A tryptophan on a loop, with several nanobody side chains gathered around it, was the most distinctive residue of this site. It belonged to our target, a polyketide cyclase from Actinomycetes.

The target sequence: MDPAVRAAIDAANKNDIAAFLGCFTEDGVVDDWGREFRGAKRIAEWSDNEFIGKQVSLDVTDVEERDGEIVVTAQVGGSGFNGPSHFSFRVDGDKVSRMTIRA

The starting nanobody, our binder: EVQLVESGGGLVQPGGSLRLSCAASGFTFDDYAMSWVRQAPGKGLEWVATIGRDGSIIDYVDSVKGRFTISRDNAKKSLYLQMNSLRAEDTAVYYCAKGPLGFAAKDSGYRGQGTLVTVSS

Folding the sequences together gives this model.
């Protein structure tokens, strides 16, 4: 698994918002079911309300590459449900430029 | 305070239909994806469907595709699940949840009390 993607997942699983934000490029984007959050301030607000602030855990079950993105399938825990979720990552250099969350 | 109130459950024969409703309050409904989840007797929670904030992104668990339709009315702050061609395996308590996928399962503040659907001859 790409080191940038591994760092983002590890930060999320540690509930470490500073480490998580540091995984993104300056204009990085989280797309949560069509809700886009661009830049560290917006991503932090979203994460505090809906992701790290809800103590999510990600149990990775598969990793594959599609269309230049790394697609991580994870069993979501914490406040979330037990269903496979797909986290698609676009990497720019050693950082994540986009993380897209779908079923 | 987030509140989600499900209704519309009941006893129905296989092949029948039900329409579930969820009334939402205490948050900006229009800004969030909303989900239906269910729990069959003696089983864990299962994700059923999620709808994005404006209805443009929708997905379902494979077992209900083509039979169930999730929808929302942002003016009424309401979420719906139209369930057609019901089967015995659809028997469960159905919960409305704030947010996509599994957000509501462990956080009871983001999930309603549920409404029971029983599919039986």
């Amino acid at each position: 698994m790409d080191p940038a993607v591994r760092a983002a997942i590890d930060a999320a699983n540690k509930n470490d918002i500073a480490a998580f934000l540091g995984c993104f490029t300056e204009d990085g984007v989280v797309d949560d079911w069509g809700r886009e959050f661009r830049g560290a301030k917006r991503i932090a607000e979203w994460s505090d309300n809906e992701f790290i602030g809800k103590q999510v855990s990600l149990d990775v079950t598969d990793v594959e590459e599609r269309d230049g993105e790394i697609v991580v399938t994870a069993q979501v825990g914490g406040s979330g449900f037990n269903g496979p979720s797909h986290f698609s990552f676009r990497v720019d250099g050693d950082k994540v430029s986009r993380m897209t969350i779908r079923a | 305070e987030v509140q989600l109130v499900e209704s519309g459950g009941g006893l129905v024969q296989p092949g029948g239909s039900l329409r579930l409703s969820c009334a939402a309050s205490g948050f900006t409904f229009d800004d969030y994806a909303m989900s239906w989840v269910r729990q069959a007797p003696g089983k864990g929670l299962e994700w059923v469907a999620t709808i994005g904030r404006d209805g443009s992104i929708i997905d379902y668990v494979d077992s209900v595709k083509g039979r169930f339709t999730i929808s929302r009315d942002n003016a009424k702050k309401s979420l719906y699940l139209q369930m057609n061609s019901l089967r015995a395996e659809d028997t469960a308590v159905y919960y409305c949840a704030k947010g996509p996928l599994g957000f509501a399962a462990k956080d009871s503040g983001y999930r309603g009390q549920g409404t029971l659907v029983t599919v039986s001859s």

All structures and binding effects here came from computed complexes, and none was measured. Residues are numbered sequentially along each chain, not by an antibody scheme.

## Trial 1: D59F

We began in CDR2, where the binder's Asp59 lay against target Trp33 and Ala103. The predicted verdict on D59F was strongly detrimental. The binder no longer had a reliable placement, perhaps because the ring lacked room.

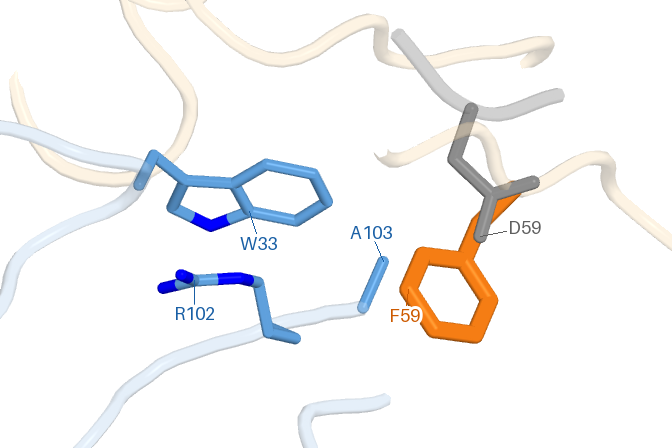
D59F near target Trp33, Arg102 and Ala103, with the old side chain gray, the new one orange and target residues blue. Dashes in these pictures mark polar contacts in a single prediction; some don't hold up in repeat predictions, and the text doesn't count them.

## Trial 2: T50F

Thr50, also in CDR2, touched the same target tryptophan. T50F appeared highly detrimental to predicted binding. Again no dependable pose emerged, suggesting that space beside Trp33 was tight.

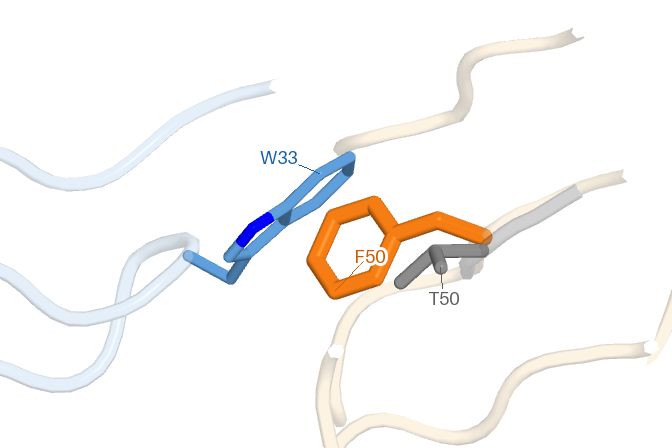
T50F, overlaid on the earlier pose, beside target Trp33.

## Trial 3: Y32W

In CDR1, Tyr32 rested on target Arg35 and Glu50. With Y32W, predicted affinity roughly matched the running best, so tyrosine stayed. The larger ring met the same partners and apparently added little.

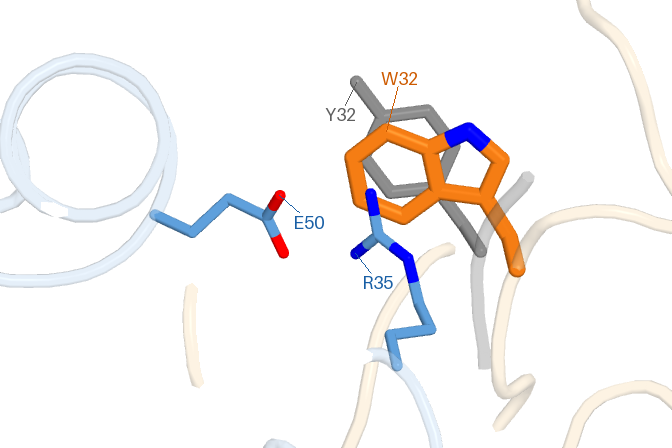
Y32W beside target Arg35 and Glu50.

## Trial 4: L101I

Leu101, in CDR3, only grazed target Phe81. L101I rendered the binder less potent in the prediction. Its placement became uncertain, possibly because branching nearer the backbone disturbed the loop.

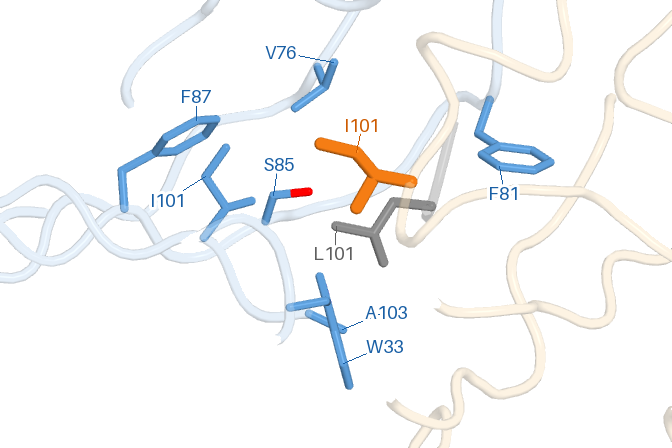
L101I among target residues including Trp33, Val76 and Phe81.

## Trial 5: L101P/G102F

Like Leu101, the binder's Gly102 hardly reached target Phe81. The computed verdict on L101P/G102F was beneficial, making it the running best. Pro101 lay against target Trp33 and Phe81, while Phe102 reached target Phe51, Val56, Val76 and Ile101. Framework Trp47 also met Phe81. Filling a hydrophobic pocket probably helped, though neither change was tested alone.

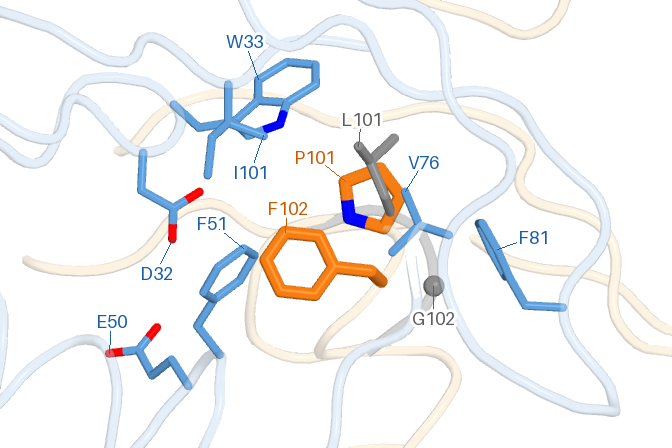
L101P/G102F with target Trp33, Phe51, Val76, Phe81 and Ile101.

## Trial 6: Y32D

The binder's Tyr32 now leaned on target Arg35. Y32D appeared severely detrimental to modelled binding. No trustworthy pose remained. Losing the ring may have hurt, as may adding a negative charge near binder Asp31 and target Glu50.

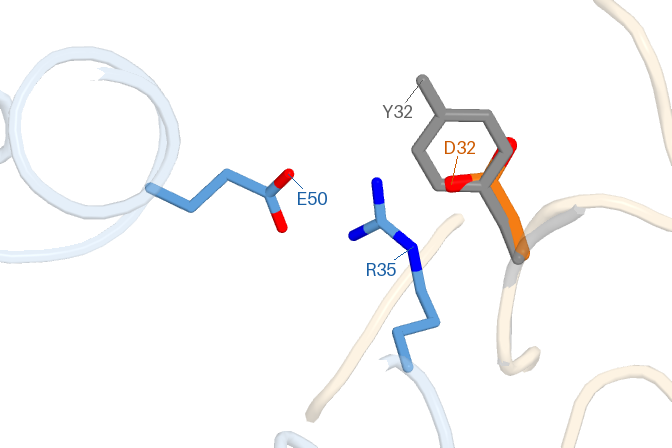
Y32D, overlaid on the earlier pose, near target Arg35 and Glu50.

## Trial 7: I57T/F102W

The binder's Ile57 touched target Trp33 and Arg102, and its Phe102 occupied the pocket. With I57T/F102W, predicted affinity fell below the running best. Thr57 kept only Trp33, and Trp102 only target Val56 and Val76. Binder Lys106 gained target Lys54, but Pro101 lost Trp33. Thinner packing was a plausible cause, with either change potentially responsible.

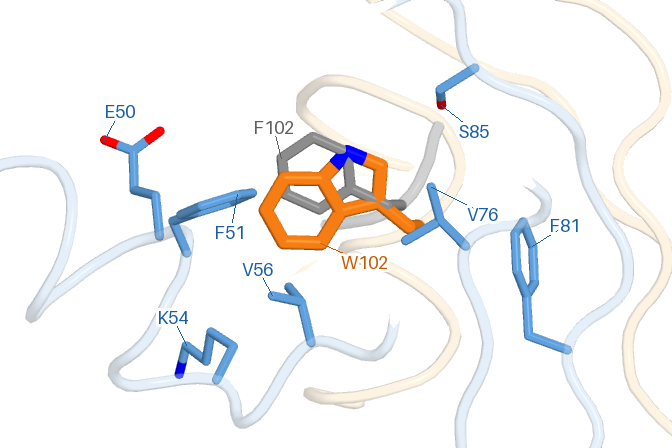
F102W with target residues including Lys54, Val56 and Val76.

## Trial 8: D31F

Asp31 in CDR1 made a backbone hydrogen bond to target Arg35. D31F rendered the binder more potent in the prediction and was carried forward. Yet Phe31 only brushed Arg35, framework Leu45 lost a backbone hydrogen bond to target Gly80, and binder Phe102 left target Phe51 and Ile101. The contacts did not explain this gain.

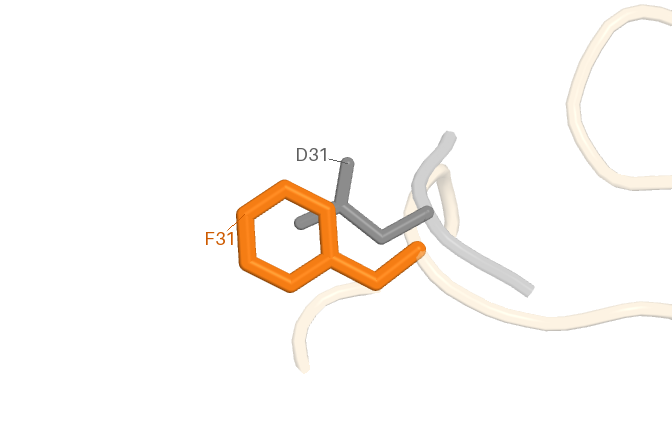
D31F, with no target residue near enough to draw.

## Trial 9: Y32D/F102Y

Binder Tyr32 still touched target Arg35, while Phe102 now sat against target Lys54, Val56, Val76 and Gly77. Y32D/F102Y was computed to be about neutral and was not kept. The new aspartate formed a salt bridge with Arg35 but lay near the like charge of target Glu50. Tyr102 hydrogen-bonded to the target's Asp32 and touched its Val76 and Ile101, while binder Asp107 lost its salt bridge to Lys54. Gains and costs may have cancelled.

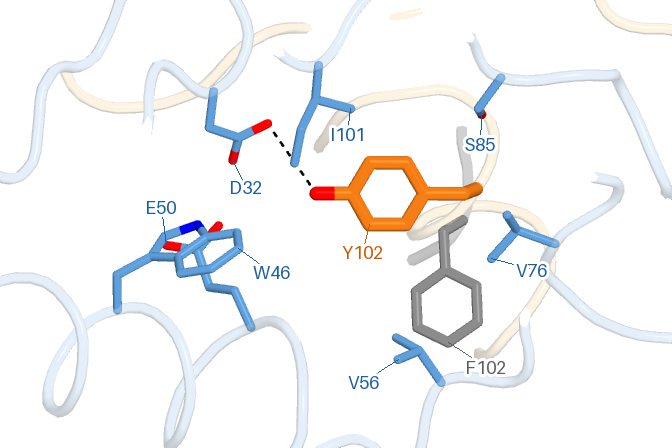
F102Y with target residues including Asp32, Val76 and Ile101.

## Trial 10: I57M/P100R

The binder's Ile57 and Pro100 both touched target Trp33, with Ile57 also reaching Arg102. I57M/P100R appeared very damaging to predicted binding. Met57 traded Arg102 for target Gly34. Arg100 kept Trp33 and formed a salt bridge with target Asp32, but approached the positive target Arg35. Binder Ala33 gained contact with Trp33 as Asp59 lost it. Repulsion and rearranged packing could both have contributed.

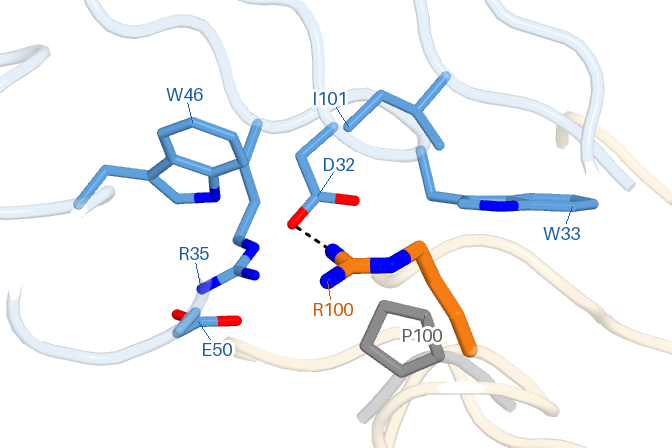
P100R near target Asp32, Trp33 and Arg35.

## Trial 11: I57M/F102W

This pair replaced binder Ile57, on target Trp33 and Arg102, and Phe102, by the pocket's valines. With I57M/F102W, expected affinity dropped far below the running best. Met57 added target Gly34, and Trp102 touched target Trp46, Glu50, Phe51, Val56, Val76 and Ile101. Binder Lys106 hydrogen-bonded to the backbone of target Gln55, and binder Ala33 again gained Trp33 as Asp59 lost it. The added contacts may have come with strain.

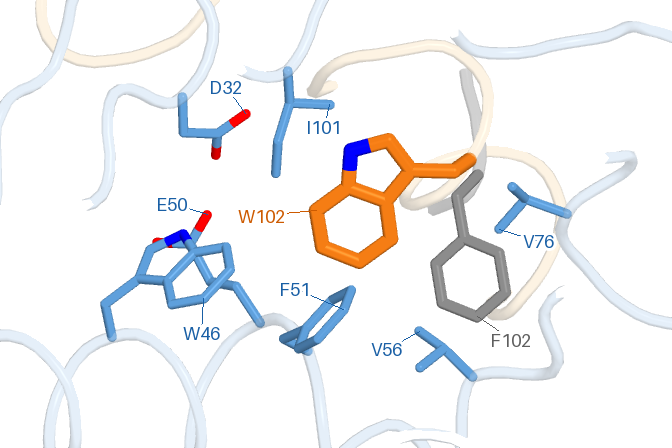
F102W among target Trp46, Phe51, Val56, Val76 and Ile101.

## Trial 12: F31D/A105G

Binder Phe31 skimmed target Arg35, and Ala105 rested on target Phe81. F31D/A105G left the binder less potent in the prediction. Asp31 regained its backbone hydrogen bond, while Gly105 scarcely reached target Ser79 and Phe81. Undoing the earlier gain probably hurt, and losing alanine's methyl may have too.

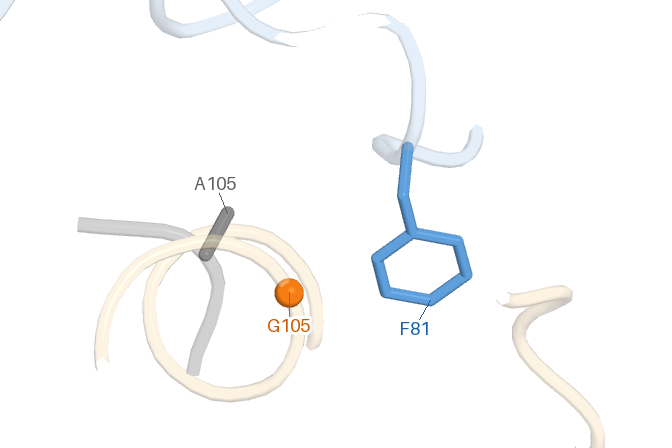
A105G beside target Phe81.

## Trial 13: I57M

Here binder Ile57, against target Trp33 and Arg102, changed alone. The predicted verdict on I57M was detrimental. Methionine kept both partners and added target Gly34, but binder Phe102 lost target Val56. As in every Met57 variant, binder Asp59 lost Trp33, suggesting that the longer side chain unsettled its neighbour.

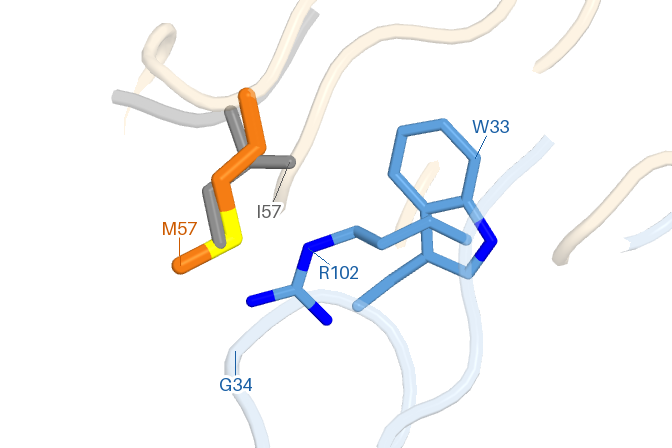
I57M with target Trp33, Gly34 and Arg102.

## Trial 14: F103L

Phe103 in CDR3 lay along target Glu50 and Lys54. F103L appeared beneficial to predicted binding and joined the running best. Leucine kept the same partners, so the contacts gave no clear reason. Perhaps a smaller aliphatic group fitted better against the carbon stems of those charged residues.

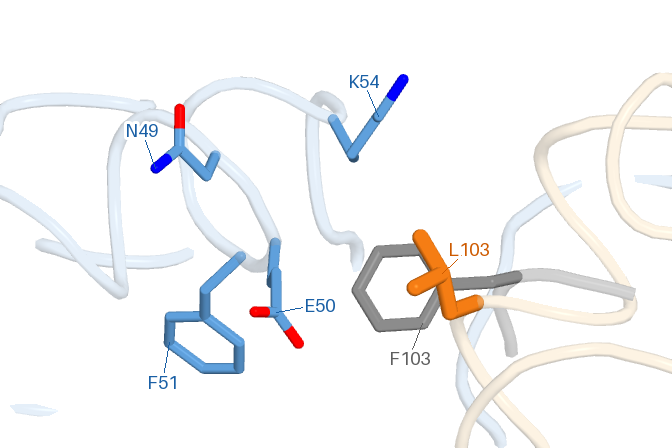
F103L near target Asn49, Glu50, Phe51 and Lys54.

## Trial 15: F102Y

Binder Phe102 still touched target Lys54, Val56, Val76 and Gly77. With F102Y alone, predicted affinity rose, giving a new running best. Tyrosine hydrogen-bonded to target Asp32 and nestled against target Phe51, Val76 and Ile101. Binder Glu46, Ala105 and Tyr110 gained target Asn82, Gly77 and Lys54, respectively. The hydroxyl probably anchored the ring to the pocket's polar edge.

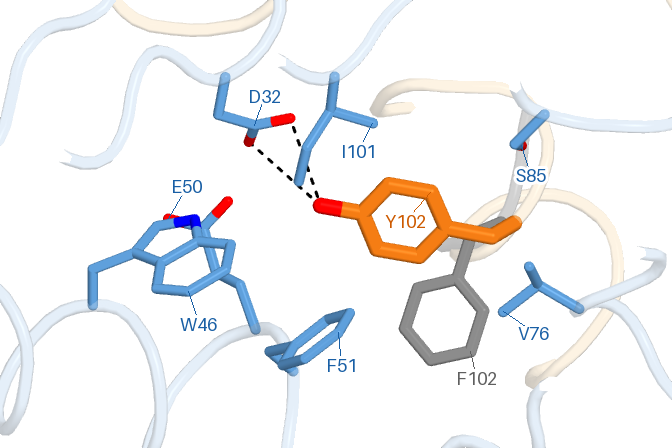
F102Y with target Asp32, Phe51, Val76 and Ile101.

## Trial 16: P100R/Y110D

Binder Pro100 sat on target Trp33, and Tyr110 on target Lys54. P100R/Y110D rendered the binder far less potent in the prediction. Arg100 kept Trp33, formed a salt bridge with target Asp32 and hydrogen-bonded to the backbone of target Glu50. Asp110 found no stable partner, Tyr102 lost target Ile101, and Ala105 and Lys106 lost target Gly77. The new polar bonds apparently could not repay the lost packing.

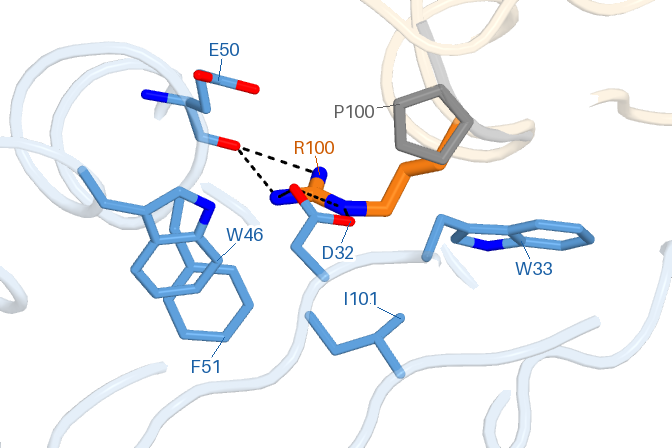
P100R near target Asp32, Trp33 and Glu50.

## Trial 17: P100L

Binder Pro100, on target Trp33, was then replaced by itself. The computed verdict on P100L was strongly detrimental. Leucine touched target Asp32 instead. Binder Tyr102 gained a hydrogen bond to the backbone of target Glu50 but lost Phe51, while binder Pro101 and Glu46 lost target Trp33 and Asn82, respectively. Proline's rigidity had probably held CDR3 in shape.

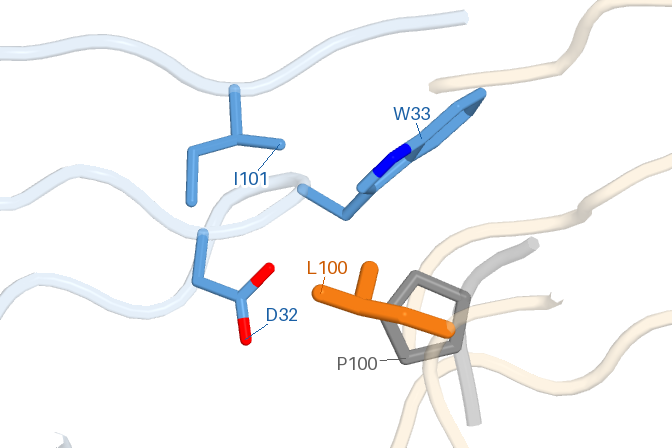
P100L with target Asp32, Trp33 and Ile101.

## What the predictions favored

The overall best came from trial 15. It carried D31F/L101P/G102Y/F103L and was predicted to bind far better than the start, with a confidently modelled interface.

Its sequence: EVQLVESGGGLVQPGGSLRLSCAASGFTFDFYAMSWVRQAPGKGLEWVATIGRDGSIIDYVDSVKGRFTISRDNAKKSLYLQMNSLRAEDTAVYYCAKGPPYLAAKDSGYRGQGTLVTVSS

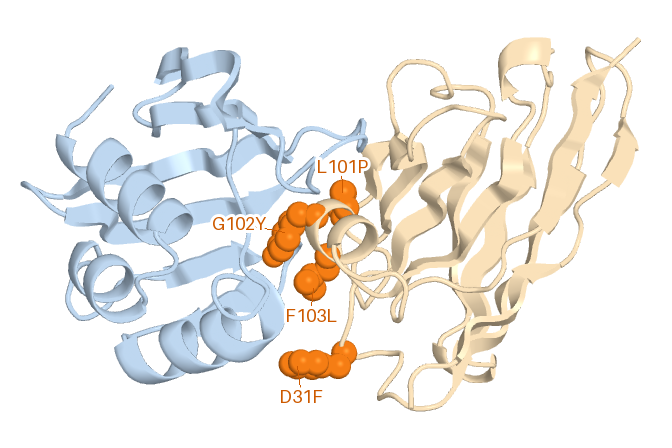
The final complex, with the target pale blue, the binder pale orange and the changed side chains as orange spheres.

So what did this target want? The predictions favored compact side chains around its Trp33, supplied by binder Thr50, Ile57, Asp59, Pro100 and Pro101. Target Phe81 took nonpolar contacts from Pro101, Ala105 and framework Leu45 and Trp47, the last two also pairing their backbones with that target loop.

At binder position 102, they favored tyrosine, with a ring for the hydrophobic pocket and a hydroxyl for target Asp32. Leucine suited position 103, alongside the salt bridge from binder Asp107 to target Lys54, and aromatic residues suited positions 31 and 32 beside target Arg35.

They argued against phenylalanine at binder positions 50 and 59, methionine at 57, isoleucine at 101 and replacing Pro100. Aspartate at 32 fared badly alone, and tryptophan at 102 lost ground, though only ever alongside a change at 57. Above all, they favored filling the pocket while preserving the packing around the target's tryptophan.